The surface this nanobody covers on its target, a helix-turn-helix domain containing protein (possibly just one domain of it), is made of two strands together with neighbouring loops and helices. All structures here are computed, and every change in binding is a prediction rather than a measurement.

Target sequence: MKTQTSQNERILRHLRTAGSITWVEASDSYGVRSLTRRIRDLRDLGHQIIAETKAHKVTGQRYVRYHLVESPAQRAAA

Starting nanobody: QVKLEESGGGLVQAGRSLRLSCAASEHFESYSIMGWFRQAPGKERESVAVISASGDSTSYADSVKGRFTISRDNAKKTLYLQMNSLKPEDTAVYYCAAYDISRRGWVSWGQGTQVTVSS

Predicted starting complex, target first:
């Protein structure tokens, strides 16, 4: 498919630039309401994305950070 | 620097199974994201499977989904790759690697273990 949703493209660009993303970052920066679905779409396209569950150091609230961990060759080509 | 050593490779008939192990030394307690890569002769190294520091999240190359399982035992500082239903195209040198989140890259690599699958 030549066309992806603009949300998928924005999330992937963020991952390539910053290395990772959270739900808050996706919402605040791109207005994305369902990061989990965007991550699933990107995984279906072959991107290696790993979820890390973390706890906020002050509040203890758990959240997920998604890391793009593609090989150096794949990262450079993209 | 984490030091990584792979083991468990060998020659095996197609359809059989192998289990690779990767022993990690210093700095394993940092709960690094880890992965298995492979490189066949004349091809570029490719990602096979990746696992989160906790082990709760995994990702696989399409060519190995349903056949390979990555796992880790943080108490033993060991990463595993269970390889079932092996095919000749799985023949490669397999590498264990550790990902550095702050450098955003795979920075530590083992020496590799050869897996050869005969028909």
């Amino acid at each position: 498919m030549k066309t992806q949703t603009s949300q998928n493209e924005r999330i992937l660009r963020h991952l390539r630039t910053a290395g990772s993303i959270t739900w808050v970052e996706a919402s605040d920066s791109y207005g994305v309401r369902s990061l989990t679905r965007r991550i699933r779409d990107l995984r279906d396209l072959g991107h290696q994305i790993i979820a890390e569950t973390k706890a906020h150091k002050v509040t203890g609230q758990r959240y997920v950070r998604y890391h793009l961990v593609e090989s150096p060759a794949q990262r450079a080509a993209a | 620097q984490v030091k990584l050593e792979e083991s468990g490779g060998g020659l095996v008939q197609a359809g059989r199974s192998l289990r690779l192990s990767c022993a990690a030394s210093e700095h394993f307690e940092s709960y690094s994201i880890m992965g298995w890569f492979r490189q066949a002769p004349g091809k570029e190294r490719e990602s096979v499977a990746v696992i989160s520091a906790s082990g709760d999240s995994t990702s696989y190359a399409d060519s190995v989904k349903g056949r390979f399982t990555i796992s880790r035992d943080n108490a033993k500082k060991t990463l595993y790759l269970q390889m079932n239903s092996l095919k000749p195209e799985d023949t490669a040198v397999y590498y264990c690697a550790a990902y550095d989140i702050s450098r955003r890259g795979w920075v530590s690599w083992g020496q590799g273990t050869q897996v050869t699958v005969s028909s």

Residues are numbered sequentially along each chain, not by an antibody scheme. The nanobody's three binding loops, CDR1 to CDR3, face a patch that includes target residues Q48 to E52 and H67 to S71. Each variant is built on the incumbent, the best design so far, and compared with it.

## Variant 1

Q: What does Y99I do to affinity for the target?

A: It sharply reduces predicted affinity. Y99, in the binder's CDR3, hydrogen-bonds to the backbone of target L68 and rests against target V69. The variant cannot be placed on the target with confidence, so its contacts are unknown. Isoleucine is shorter and branched, and plausibly cannot fill the space of a flat ring.

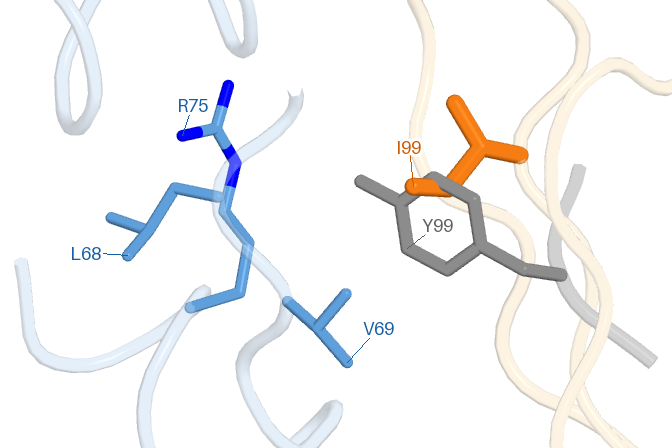
Y99I near target L68, V69 and R75, with the old side chain in gray, the new one in orange and target residues in blue. Throughout, dashed lines are the polar contacts of just the one model drawn; only those that persist from model to model count as bonds in the text.

## Variant 2

Q: Is I33W an upgrade over the incumbent for binding?

A: No, it is predicted to be a large downgrade. Binder I33, in CDR1, sits against target I50, H67 and V69. With tryptophan there, no reliable complex emerges. The likely reason is that its double ring is too big for a spot enclosed by three target side chains.

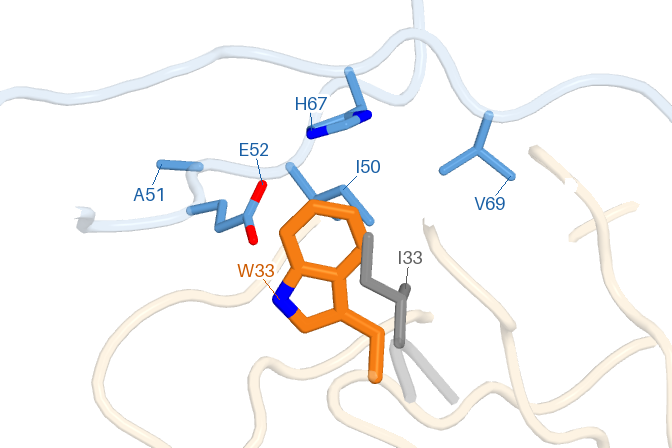
I33W with target I50, A51, E52, H67 and V69.

## Variant 3

Q: Is I33S + S52N likely to hurt the interaction?

A: Yes, it is expected to hurt. In the incumbent, binder I33 lies against target I50, H67 and V69, while binder S52, in CDR2, only grazes target I50 and A51. The variant has no dependable binding position. Shrinking isoleucine to serine may give up useful surface, but this pair alone cannot assign blame.

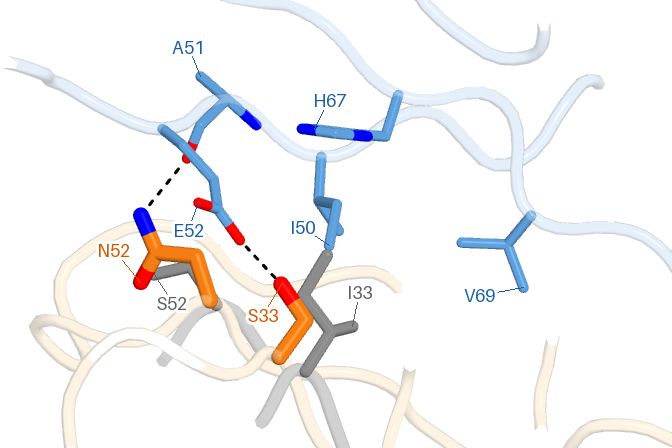
I33S + S52N with target I50, A51, E52, H67 and V69.

## Variant 4

Q: True or false: S52R + S59K and the incumbent bind about equally?

A: False; the variant is predicted to bind worse. These CDR2 replacements put long, positive side chains in place of binder S52, which skims target I50 and A51, and binder S59, which hydrogen-bonds to target Q48. The modelled complex is too uncertain to read, and either replacement could be responsible.

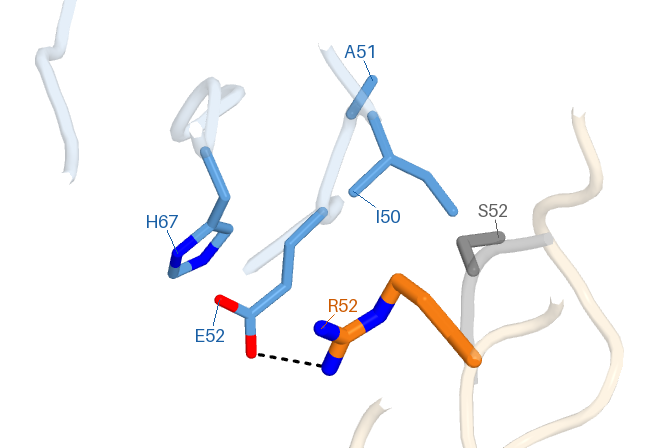
S52R with target I50, A51, E52 and H67.

## Variant 5

Q: How does S52N + S57D affect affinity?

A: It raises predicted affinity. Where binder S52 made only glancing contact, N52 hydrogen-bonds to the backbone of target A51. Binder D57, also in CDR2, keeps the serine's packing against target I50 and A51 and its hydrogen bond to the A51 backbone, and adds a salt bridge to target R43.

Both changes make chemical sense: an amide can pair with a strand's exposed backbone, and a carboxylate complements arginine. The credit cannot be divided, though the result makes I33S the likelier culprit in variant 3. Both replacements are carried forward in the new incumbent.

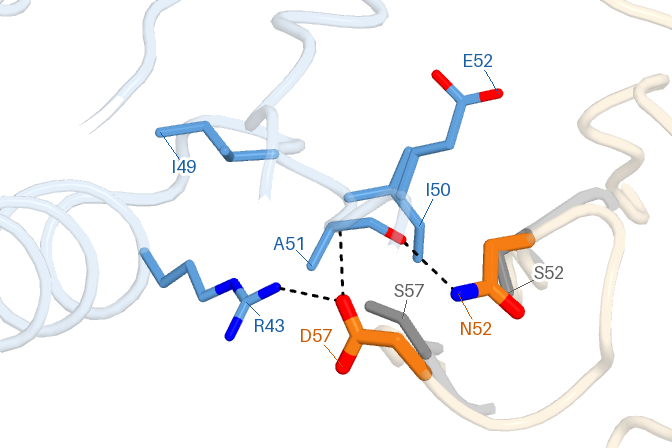
S52N + S57D with target R43, I49, I50, A51 and E52.

## Variant 6

Q: Does I33T improve on the incumbent?

A: No, it is a sideways move in predicted binding. Binder T33 merely brushes target I50, where isoleucine lay against I50, H67 and V69. Elsewhere, binder F37 gains contact with target P72, binder N52 with target I50, and binder Y99 hydrogen-bonds to the backbone of target E70. Binder W106 loses a hydrogen bond to the backbone of target V69. These shifts may offset the lost packing. I33 stays.

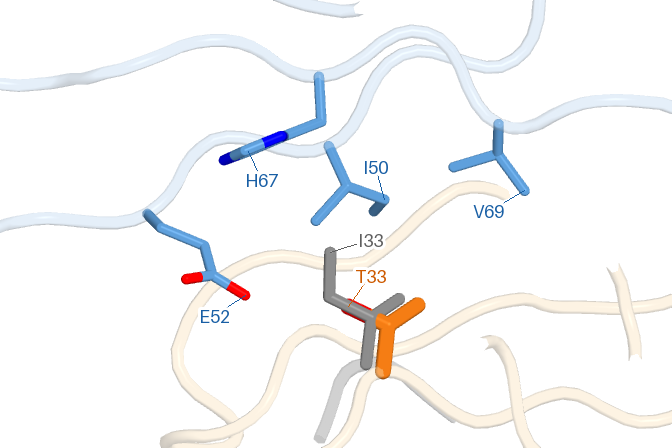
I33T with target I50, E52, H67 and V69.

## Variant 7

Q: Would I101Q harm the interaction?

A: No, the modelled interaction stays about the same. Like the isoleucine, binder Q101 in CDR3 leans on target H67, and it adds a hydrogen bond to target K54. A bond to a flexible lysine may be worth little, since both partners could otherwise bond to water. The incumbent keeps I101.

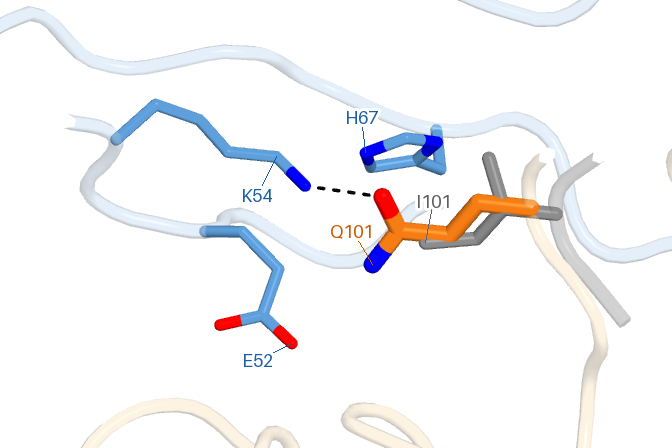
I101Q with target E52, K54 and H67.

## Variant 8

Q: The claim is that S59T and the incumbent bind about equally. Is it true?

A: No; the variant is predicted to bind better. Binder S59 hydrogen-bonds to target Q48, whereas T59 makes only light contact with target Q48, I49 and I50. The contacts do not explain the gain. Threonine's preference for strand conformations might help steady this end of CDR2. T59 joins the incumbent.

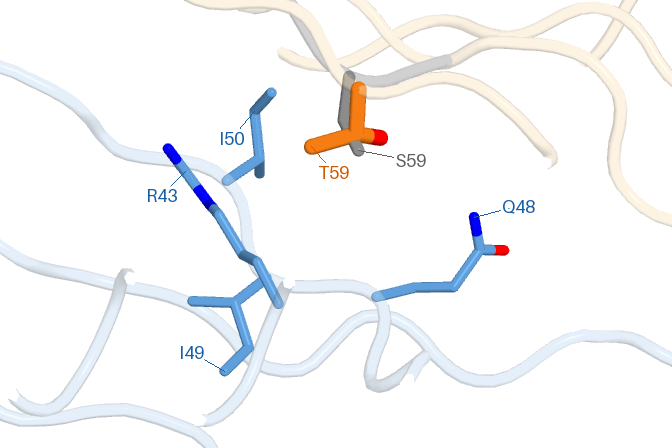
S59T with target R43, Q48, I49 and I50.

## Variant 9

Q: What happens to affinity with A53S?

A: Predicted affinity rises. Binder A53, in CDR2, hardly reaches target E52, but S53 hydrogen-bonds to it through both backbone and side chain. Binder S32 loses its own hydrogen bond to that glutamate, and the exchange appears worthwhile. A hydroxyl suits a carboxylate and adds little bulk. S53 is carried forward.

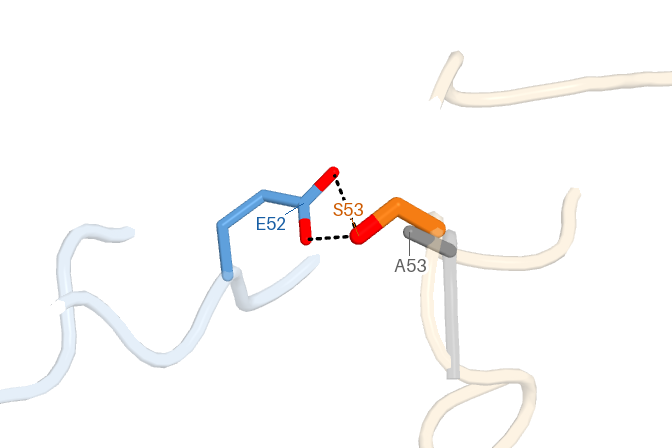
A53S with target E52.

## Variant 10

Q: Is I51W a step up for binding?

A: No, it is a large step down in the prediction. Binder I51, in CDR2, has only marginal contact with target I50, yet the tryptophan variant yields no trustworthy complex. This position usually points into a nanobody's core, so a bulky ring may distort the loop that presents binder N52, S53 and D57.

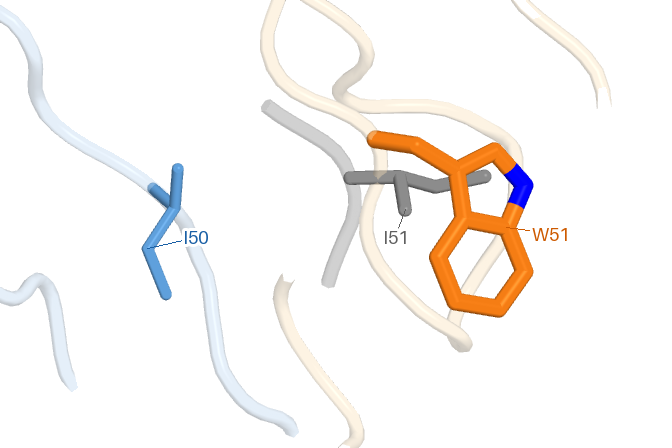
I51W with target I50.

## Variant 11

Q: Is Y99F likely to weaken the interaction?

A: No, predicted binding is about unchanged. Binder F99 still rests on target V69 but, lacking a hydroxyl, loses the hydrogen bond to the backbone of target L68. Binder I33 also picks up contact with V69. Set beside Y99I, this suggests that the six-membered ring matters more than the hydroxyl. Y99 is retained.

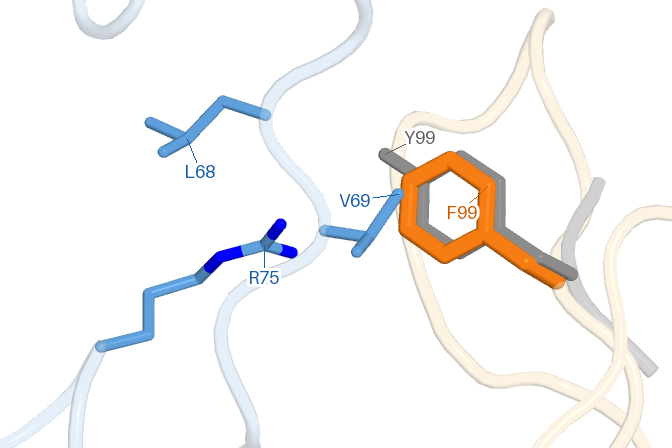
Y99F with target L68, V69 and R75.

## Variant 12

Q: True or false: R103V binds about as well as the incumbent?

A: True, as computed. Neither arginine nor valine at this binder CDR3 position keeps steady contact with the target, which probably explains why removing the charge makes little difference. R103 remains.

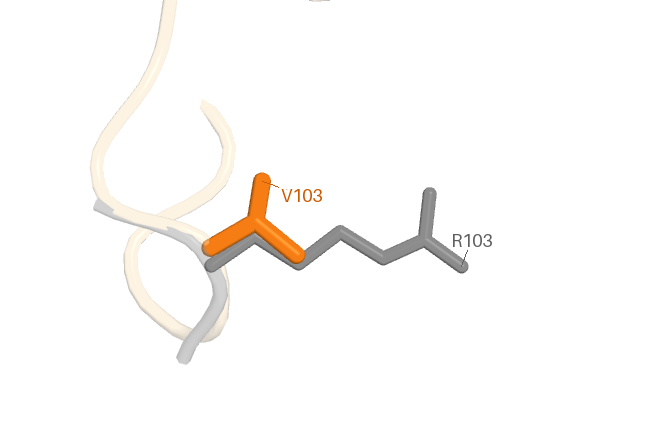
R103V, with no target residue near enough to be drawn.

## Variant 13

Q: What does S53G + Y99H do to affinity?

A: It greatly reduces predicted affinity. Binder G53 loses both of the serine's hydrogen bonds to target E52, and binder I33 no longer lies against that glutamate. Binder H99 still touches target V69 but does not hydrogen-bond to the backbone of target L68. Phenylalanine managed without that bond, so any cost from histidine more likely reflects its smaller, more polar ring. This variant alone cannot separate the two replacements.

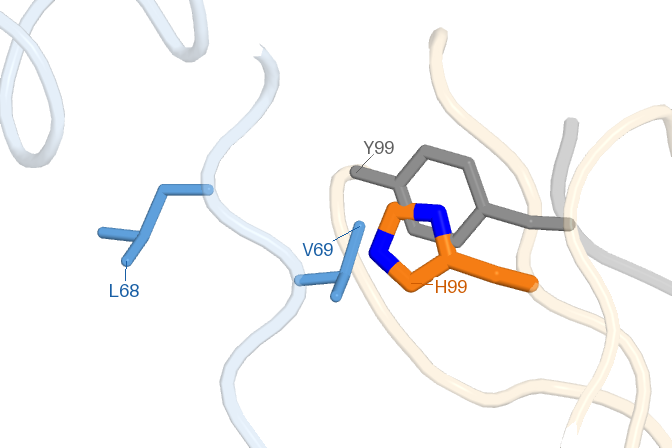
Y99H with target L68 and V69.

## Variant 14

Q: Is I33L + D57R an upgrade?

A: No, the prediction is a large downgrade. In the incumbent, binder I33 fits against target I50, E52 and H67, and binder D57 forms the salt bridge to target R43. No convincing complex is found for the variant. Arginine would replace that attraction with repulsion, a plausible cause, but leucine's different branching could also contribute.

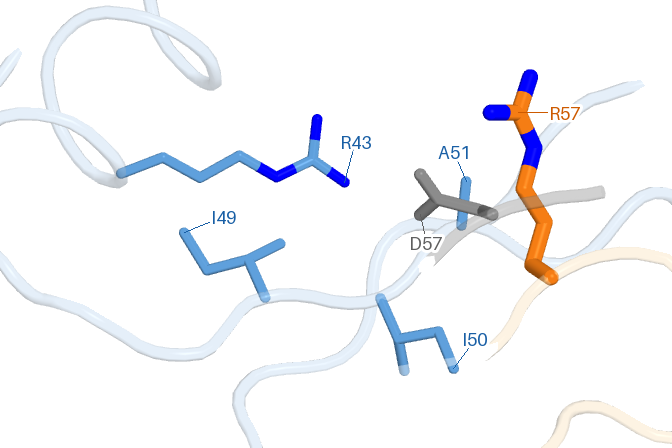
D57R with target R43, I49, I50 and A51.

## Variant 15

Q: Should S53G alone be expected to hurt the interaction?

A: Yes, predicted binding is worse. Binder S53 makes two hydrogen bonds to target E52, while glycine holds no lasting contact and may also loosen the loop. The loss is smaller than in variant 13, which suggests that Y99H adds a cost of its own there. S53 stays.

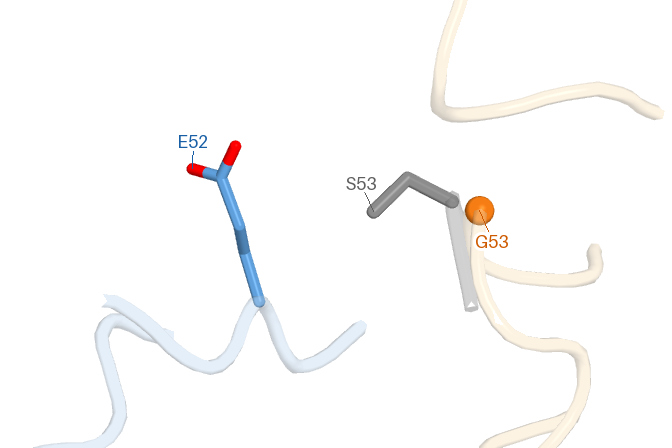
S53G with target E52.

## Variant 16

Q: T59R and the incumbent bind about equally: true or false?

A: True, according to the prediction. In the current incumbent, binder T59 lies against target R43. Binder R59 keeps that contact while bringing a like charge close. The repulsion may be softened by water or by the acidic binder D57 nearby. The incumbent keeps T59.

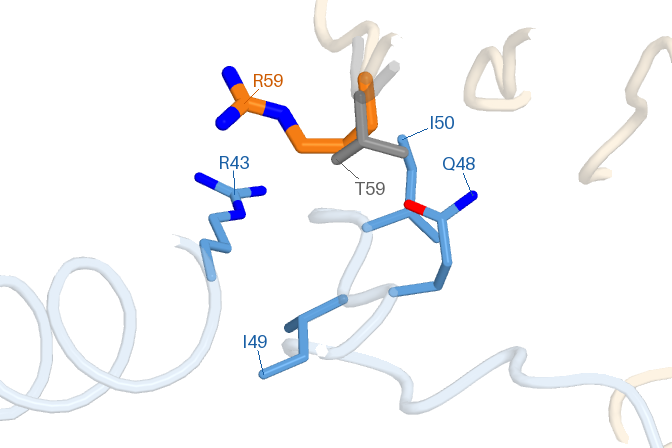
T59R with target R43, Q48, I49 and I50.

## Variant 17

Q: How does affinity respond to N52R + W106D?

A: Predicted affinity falls steeply. Binder N52 rests on target I50 and hydrogen-bonds to the backbone of target A51, while binder W106, in CDR3, covers target V69. The variant's position on the target is unresolved. Arginine may crowd the strand, and aspartate would put a charge beside a nonpolar valine. Both variants with R52 fare poorly, but each carries a second replacement, so neither isolates it.

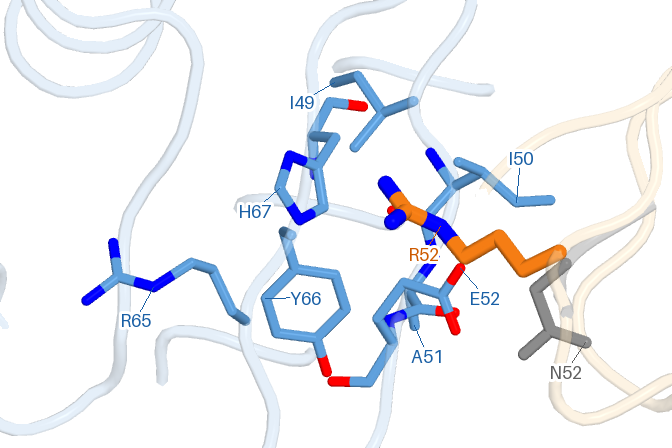
N52R, laid onto the earlier design's pose, with target I49, I50, A51, E52, R65, Y66 and H67.

## The resulting design

The best design overall is variant 9, which carries S52N + A53S + S57D + S59T, all in CDR2. It is predicted to bind far better than the starting nanobody, and its modelled interface is moderately confident.

Final sequence: QVKLEESGGGLVQAGRSLRLSCAASEHFESYSIMGWFRQAPGKERESVAVINSSGDDTTYADSVKGRFTISRDNAKKTLYLQMNSLKPEDTAVYYCAAYDISRRGWVSWGQGTQVTVSS

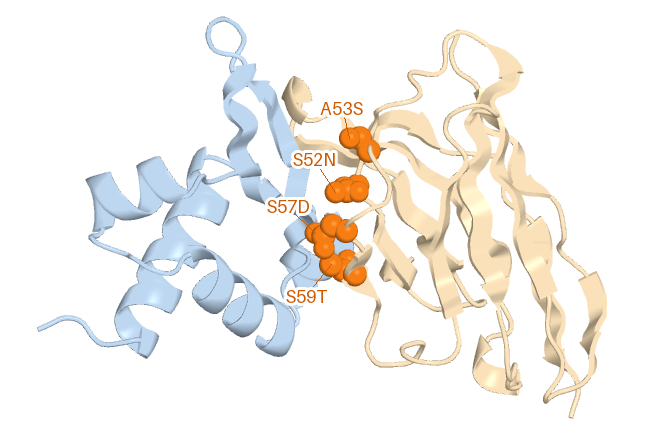
The final complex, with the target in pale blue, the binder in pale orange and side chains that differ from the start as orange spheres.

## What this target wants

The predictions favor compact polar side chains along the target's I50 to E52 strand. These are asparagine at binder 52 for the A51 backbone, serine at 53 for E52 and aspartate at 57 for R43, although the support for N52 and D57 comes as a pair. At binder 59, threonine is preferred to serine, and arginine does about as well as threonine.

They also favor nonpolar cover for target I50, H67 and V69, supplied by binder I33, V50, Y99, I101 and W106. Position 99 does best with tyrosine or phenylalanine, while 33 tolerates threonine and 101 tolerates glutamine. Binder S47 hydrogen-bonds to target Q48, and binder R104 to the backbone of target R16 and T17, but neither they nor V50 are tested.

The clearest things to avoid are tryptophan at binder 33 or 51, glycine at 53 and isoleucine at 99. On the weaker evidence of paired replacements, the predictions also disfavor serine at 33, arginine at 52 or 57, histidine at 99 and aspartate at 106.